Designing a nanobody against a Sphingorhabdus S4 domain protein

A loop phenylalanine, flanked in sequence by basic residues, marks the site considered here on the RNA-binding S4 domain-containing protein from an unclassified Sphingorhabdus.

Target sequence: MRIDKLLFFLRFAKSRTLAQNWAETGHIRVNGRRVEKGSLPIAIGDVITLPIGDAVVSFKLLSMPIRRGPANEVKLCYQLMA

Starting nanobody (VHH): EVQLVESGGGLVQPGGSLRLSCAASGFTSGLNGSAWFRQAPGKEREGVSGIIRSDGSTYYADSVKGRFTISSDNAKNTVYLQMNSLRPEDTAVYYCARALVIDGDLLDPDQYAYWGKGTLVTVSS

Backbone model:
């Protein structure tokens, strides 16, 4: 799944367009490497880092979300990292 | 893991006051959205009040405006609901909810990833 679609489905971004902009402007890291395109494919086990509000949040992808579901459903797809 | 624990519920007479607390533990630094929801027996869960940590903006359901006040203590990772002028129709289990991102209605339960187990508020003579 593309990073921009993933962030939208997980409710980290309110639109795919916003997530694509974050990726293209260097706000996202995957496995410690800066992302340059919203089309970057993400695999289960990847670690994603992005700004959320006034914090920097990292998570490990545990499974692929099948939709932009309720937040309490999609949170099962990832594990927040300290 | 994120854990939310509500406290402050109980039995109170009409016109009385209660203050609910919701303490968060675990990963809390990115939790930008907070809300209180309530569910009375036989009714759907409804949003009561919400607050955004980053800008302090608040929202209230029409049924509680002027009587309830939401606030937060970010240093203690705690959100409060001050409930004044309580009425029998305020009787419900009150749930604290938290989210990383709020991108719509603060009182939409689908916004909130983390939920407490609830605290019972009973308003009765």
């Amino acid at each position: 799944m593309r990073i921009d679609k993933l962030l939208f489905f997980l409710r980290f971004a309110k639109s795919r367009t916003l997530a694509q902009n974050w990726a293209e402007t260097g706000h996202i890291r995957v496995n410690g490497r800066r992302v340059e395109k919203g089309s970057l494919p993400i695999a289960i086990g990847d670690v994603i880092t992005l700004p959320i509000g006034d914090a920097v949040v990292s998570f490990k992808l545990l499974s692929m979300p099948i939709r932009r579901g309720p937040a309490n459903e999609v949170k099962l797809c990832y594990q927040l990292m300290a | 893991e994120v854990q939310l624990v509500e406290s402050g519920g109980g039995l109170v007479q009409p016109g009385g006051s209660l203050r609910l607390s919701c303490a968060a533990s675990g990963f809390t630094s990115g939790l930008n959205g907070s809300a209180w929801f309530r569910q009375a027996p036989g009714k759907e869960r409804e949003g009561v009040s919400g607050i955004i940590r980053s800008d302090g903006s608040t929202y209230y359901a029409d049924s509680v405006k002027g009587r309830f006040t939401i606030s937060s203590d970010n240093a203690k990772n705690t959100v409060y609901l001050q409930m004044n002028s309580l009425r029998p129709e305020d009787t419900a289990v009150y749930y604290c909810a938290r989210a990383l991102v709020i991108d719509g209605d603060l009182l939409d339960p689908d916004q909130y990833a983390y939920w407490g187990k609830g605290t019972l508020v009973t308003v009765s003579s």

Numbering runs sequentially along each chain and follows no antibody scheme. At the start, the binder's CDR3 residues L100 and V101 rest against that phenylalanine, target F12, and against target I52, while F27 in CDR1 meets target V57 and L80. Further along CDR3, D103 pairs with target R68, and D110, A113 and Y114 line the target's stretch from P70 to K75.

All structures and outcomes here are computed, and none has been confirmed by experiment. Every replacement is in the binder, and each design is built from the running best and compared with it.

1. What does N32G do in CDR1? Prediction: Binding stays about the same. Neither asparagine nor glycine holds a steady contact with the target, which may explain the tolerance. Binder D103 gains a salt bridge to target R11 without evident benefit, and the starting design remains the running best.

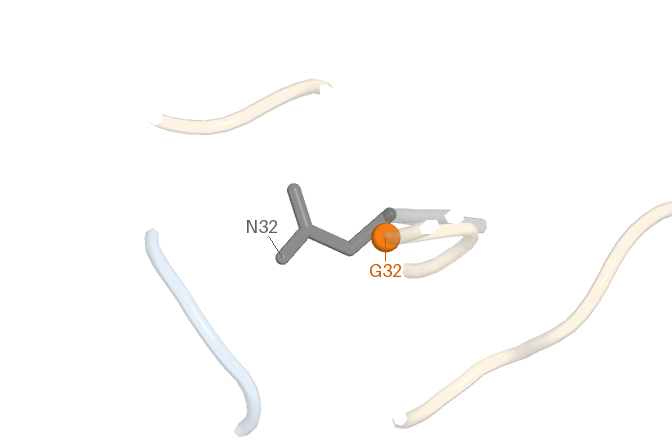
N32G, with the old side chain gray and the new one orange; target residues, blue in close-ups, are too distant to be drawn here. Dashes in these pictures mark polar contacts in a single prediction; the discussion ignores those that don't recur across predictions.

2. How does S29R+L100V fare? Prediction: The pair is predicted to improve binding. In CDR1, position 29 only grazes target A55, before and after. In CDR3, the shorter valine keeps target F12 and I52 but gives up L80, while binder S54 comes against target G53. A compact hydrophobic side chain may let the binder seat better, though neither replacement is tested alone. Both are carried forward.

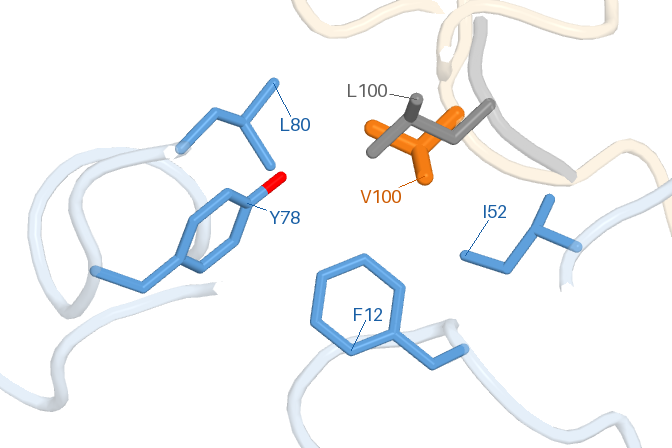
L100V with target F12, I52, Y78 and L80.

3. What follows from G30K+R53W? Prediction: Binding is greatly impaired. In the running best, G30 lies lightly against target I52, A55 and V57, and R53 in CDR2 forms a salt bridge with target D54. The new design cannot be placed reliably on the target. A lysine beside nonpolar residues or the loss of the charge pair could be responsible, and neither replacement is kept.

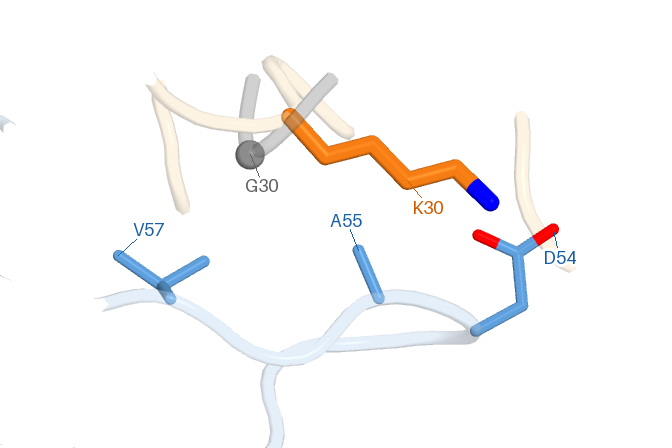
G30K laid onto the earlier design's pose, with target D54, A55 and V57.

4. Does R29M+Y114D change binding? Prediction: It impairs binding severely and is dropped. M29 merely brushes target A55 and V56. At the end of CDR3, Y114 lies against target K75 and L80, whereas aspartate offers only a salt bridge to K75. Binder D103 also gains one to target R11. The added charge pairs may be a poor exchange for the ring's packing, although position 29 could contribute.

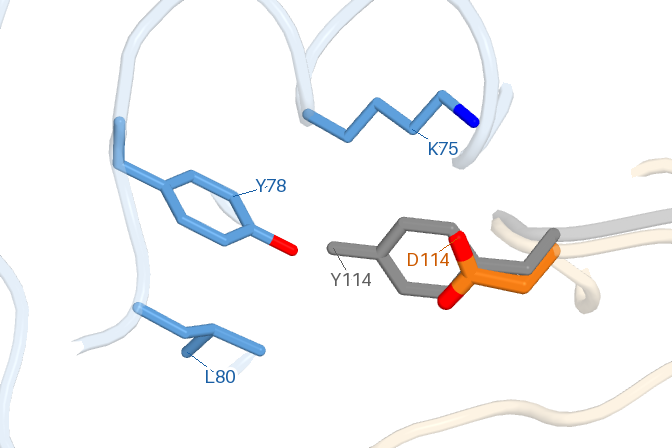
Y114D beside target K75, Y78 and L80.

5. What happens with D103Y in CDR3? Prediction: Binding is essentially unchanged, so the aspartate stays. D103 leans on target K14 and pairs with target R68. Tyrosine loses that salt bridge, but contacts target A13 and K14 and hydrogen-bonds to the backbone of target F12. The two sets of interactions appear to be of similar worth.

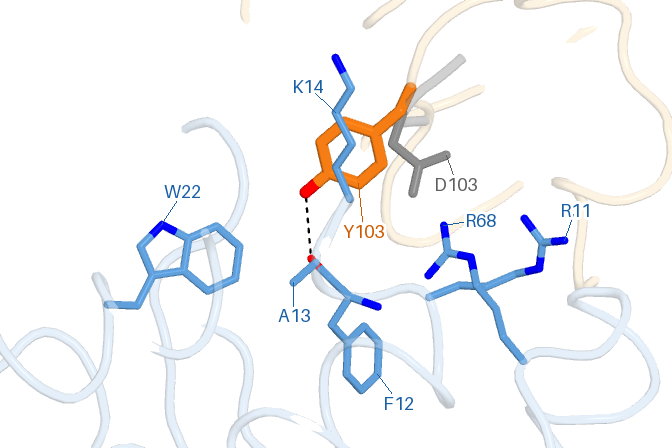
D103Y among target F12, A13, K14 and R68.

6. How does D103N compare? Prediction: Binding again holds about level. The neutral amide stays against target K14 and trades the R68 salt bridge for a hydrogen bond to the backbone of target R11, while binder V100 slips off target I52. A negative charge thus seems dispensable at position 103. The running best is retained.

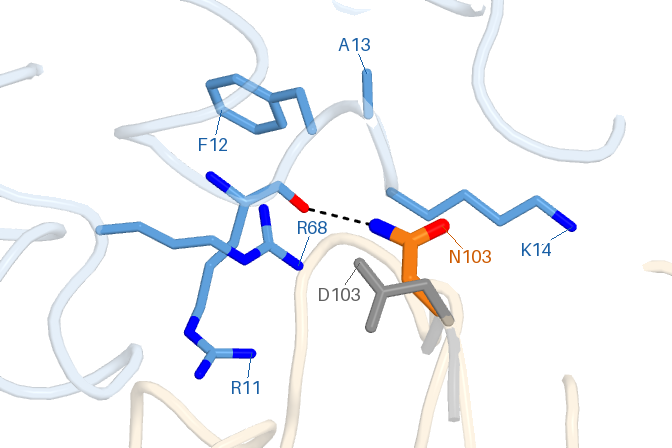
D103N with target R11, K14 and R68.

7. What is the effect of G30S+L31G in CDR1? Prediction: These replacements are predicted to impair binding. Binder G30 loosely touches target I52, A55 and V57, and L31 skims target L80, but neither new residue keeps a steady contact. Binder F27 also leaves target M81 and A82, and binder S54 leaves G53. The spread of losses suggests a shifted loop, without showing which replacement moves it. Both are discarded.

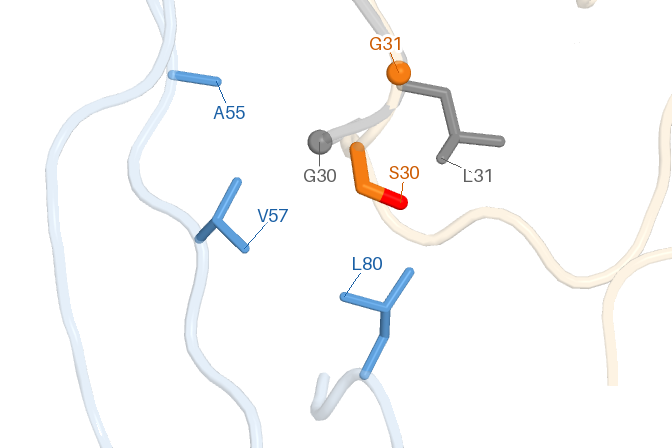
G30S+L31G near target A55, V57 and L80.

8. Where does V101I+D110S lead? Prediction: A large loss of binding results, and the pair is set aside. V101 touches target F12 and I52, while the larger isoleucine reaches only F12. Serine preserves both of D110's interactions, the contact with target P70 and the backbone-to-backbone hydrogen bond with target A71. A poorer fit at 101 is plausible, but so small a contact change hardly explains the size of the drop.

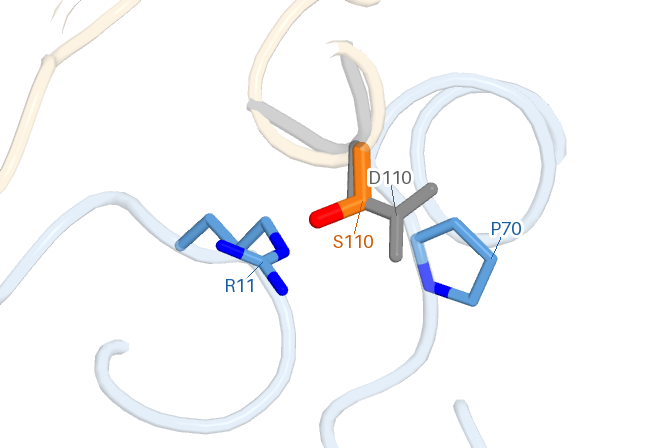
D110S with target R11 and P70.

9. What does Y114W bring? Prediction: Tryptophan is predicted to improve binding and joins the running best. It has the same partners as tyrosine, target K75 and L80. Its broader ring probably covers the leucine and the hydrocarbon stem of the lysine more fully. Because this replacement comes alone, the gain can be assigned to it.

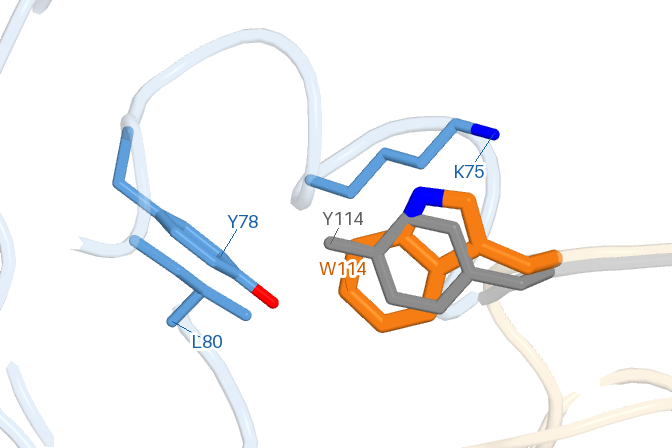
Y114W beside target K75, Y78 and L80.

10. How does binding respond to V100I+W114Y? Prediction: It is impaired, so V100 and W114 stay. Isoleucine adds target Y78 and L80 to the valine's partners, F12 and I52. Meanwhile the restored tyrosine holds target K75 but loses L80, and binder S54 parts from target D54. Undoing the tryptophan probably accounts for some of the loss, and the wider reach at 100 does not rescue the design.

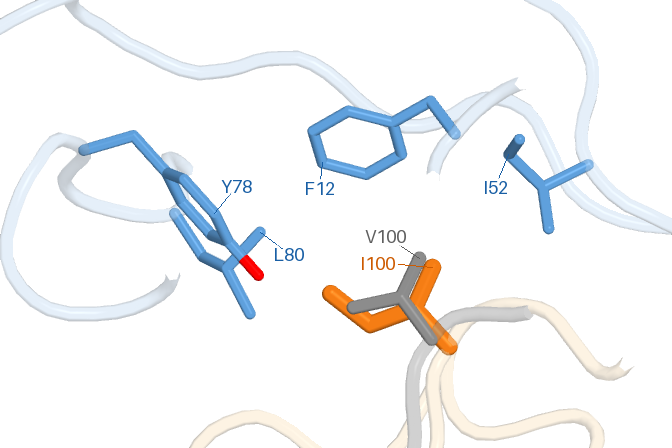
V100I among target F12, I52, Y78 and L80.

11. What comes of F27M+G30S in CDR1? Prediction: Binding improves, and both replacements enter the running best. Methionine keeps the phenylalanine's contacts with target L80, M81 and A82. Serine settles against target V57 and L80, where glycine makes only glancing contacts, and binder V100 gains target V57. This suggests a snugger fit around the nonpolar strands, though the credit cannot be divided. G30S also appears in design 7, so its contacts seem to depend on its neighbors.

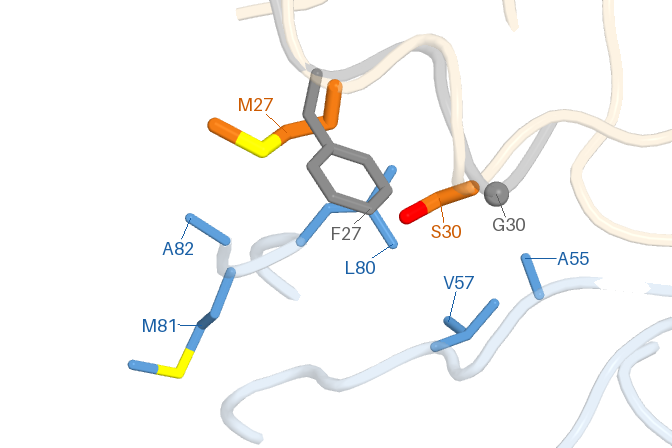
F27M+G30S with target V57, L80, M81 and A82.

12. What does D110Y+A113K do in CDR3? Prediction: It sharply impairs binding and is rejected. Beforehand, D110 holds target P70 and A71, and the small A113 nestles against target A71 and K75, with a backbone hydrogen bond to K75. Afterward, no dependable arrangement of the complex emerges. Larger side chains may crowd this helix, and the new lysine may be repelled by target K75.

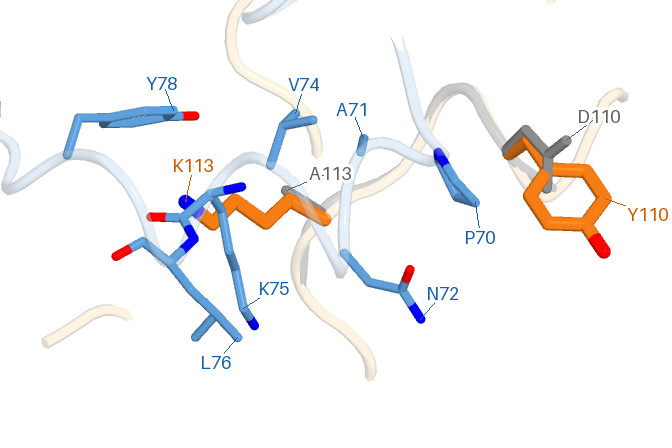
D110Y+A113K laid onto the earlier design's pose, with target P70, A71, N72 and K75.

13. How does D103N+D110R turn out? Prediction: Binding is heavily impaired, and both aspartates stay. D103 engages target K14 and R68, and D110 engages P70 and A71, but the new design's placement is too uncertain to assign contacts. Since D103N alone changes little on an earlier running best, suspicion falls on D110R. A long, positive side chain may sit badly near target R11, especially with both negative charges gone.

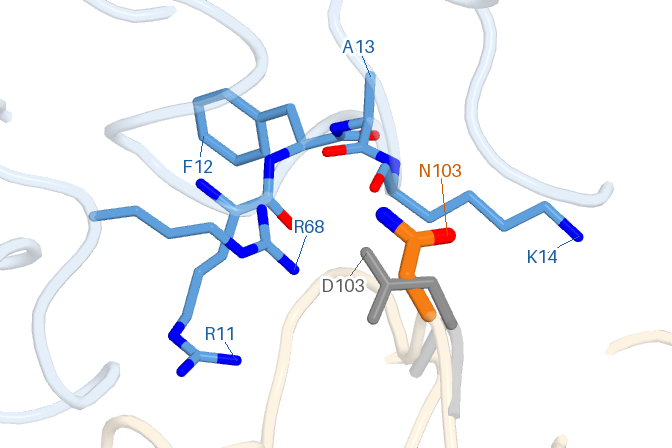
D103N laid onto the earlier design's pose, with target R11, K14 and R68.

14. What about R53V+Y112N? Prediction: The combination is predicted to impair binding greatly and is not adopted. Valine cannot reproduce R53's salt bridge with target D54, and asparagine removes a CDR3 ring that just reaches target A71 and N72. No trustworthy model of the complex results. The missing charge pair is a likely contributor, though Y112 might also support its own loop.

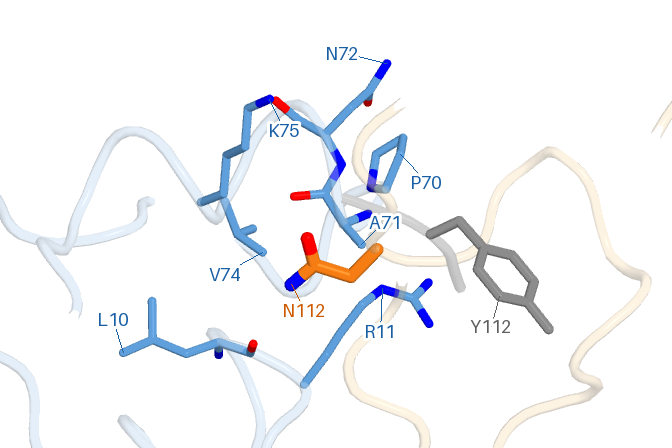
Y112N laid onto the earlier design's pose, with target P70, A71, N72 and K75.

15. Does S54K+D110T make a difference? Prediction: It impairs binding, leaving the running best in place. In CDR2, serine contacts target G53 and D54, whereas lysine retains only G53 and forms no salt bridge with D54. Threonine at 110 keeps target P70 and the backbone bond to A71. The contacts hint that lysine fits this target loop poorly, but its effect is not isolated.

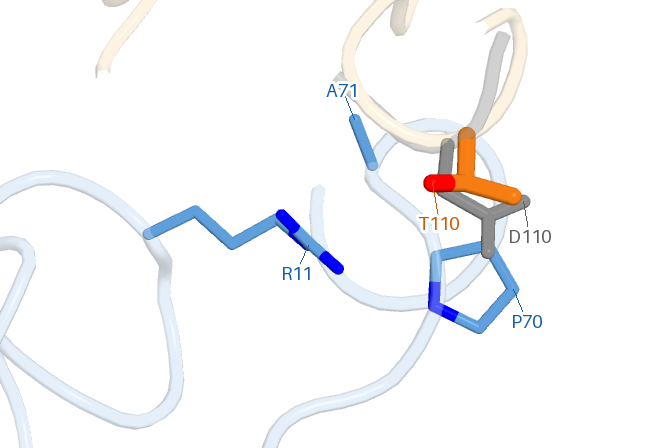
D110T beside target R11, P70 and A71.

16. What results from R53Y+Y112P? Prediction: Binding falls steeply, and the pair is dropped. Tyrosine at 53 loses the salt bridge to target D54 and finds no steady partner, while proline at 112 still only skirts target A71 and N72. Binder S30 loses target V57 and L80, and V100 loses target I52. New contacts, from binder N32 to target I52 and binder V101 to target R11, suggest a shifted interface. Either the lost charge pair or proline's restricted backbone could cause that.

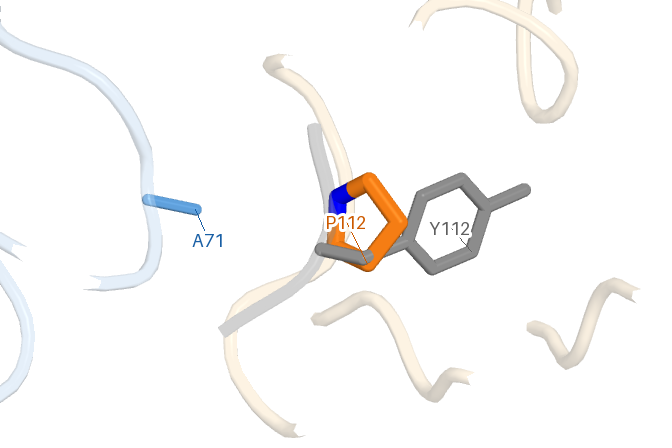
Y112P with target A71.

17. How does S30W fare in CDR1? Prediction: Tryptophan here is predicted to impair binding, so serine remains. The ring keeps the serine's partners, target V57 and L80, and adds A55, M81 and A82, but binder V100 loses target V57. Its bulk may disturb the neighboring CDR3 packing, so that touching more of the target gives a poorer overall fit.

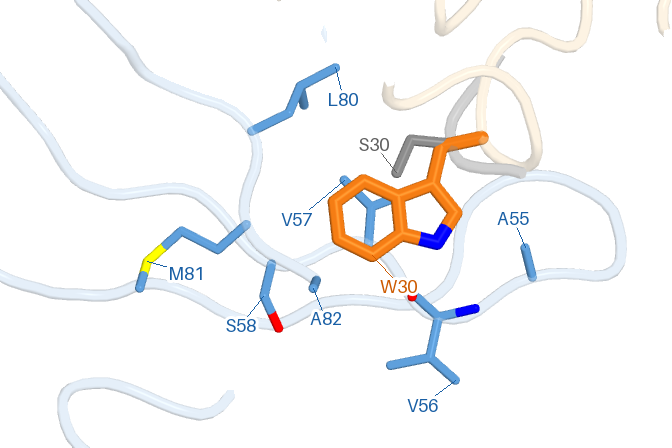
S30W among target A55, V57, L80, M81 and A82.

18. What is the effect of D110V? Prediction: Binding is about the same, and D110 is kept. Valine maintains the contact with target P70 and the backbone hydrogen bond with A71, and it also touches target R11. A bond between backbones needs no particular side chain, which may be why the charge can go.

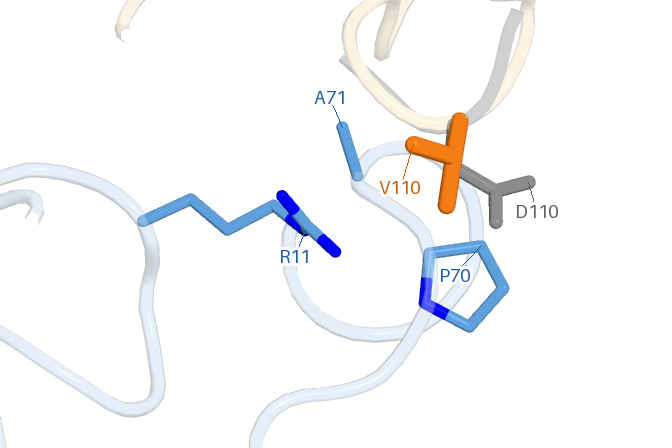
D110V with target R11, P70 and A71.

The overall best is design 11, which carries F27M+S29R+G30S+L100V+Y114W relative to the start. It is predicted to bind far better than the starting nanobody, and its interface is modelled with confidence.

Final sequence: EVQLVESGGGLVQPGGSLRLSCAASGMTRSLNGSAWFRQAPGKEREGVSGIIRSDGSTYYADSVKGRFTISSDNAKNTVYLQMNSLRPEDTAVYYCARAVVIDGDLLDPDQYAWWGKGTLVTVSS

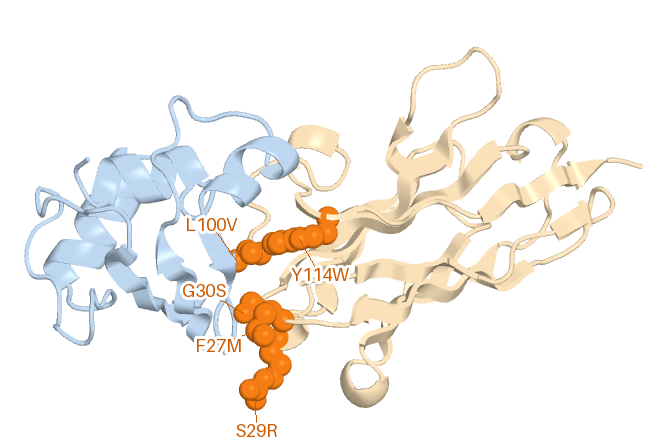
The whole final complex, with the target pale blue, the binder pale orange and side chains that differ from the start as orange spheres.

The predictions favor a binder that covers the target's nonpolar F12, I52, V57 and L80 with modestly sized side chains. Valines at binder positions 100 and 101 and serine at 30 fill that role, with methionine at 27 extending to target M81 and A82, although most of these preferences rest on paired replacements. The clearest single gain is a broad aromatic ring at 114, where tryptophan in the best design lies against target K75, Y78 and L80.

Around this patch, the predictions favor arginine at binder position 53 opposite target D54, and small residues at 54 and 113, again on evidence from pairs. Position 110 supplies a backbone hydrogen bond to target A71 and accepts aspartate or valine. Position 103, beside target K14, accepts aspartate, asparagine or tyrosine.

The predictions disfavor tryptophan at binder position 30. They also disfavor the combinations that remove R53 or Y112, enlarge either valine, put aspartate at 114, or bring positive charge to 30, 54, 110 or 113. On this target, an extra contact or salt bridge is not enough reason to expect stronger binding.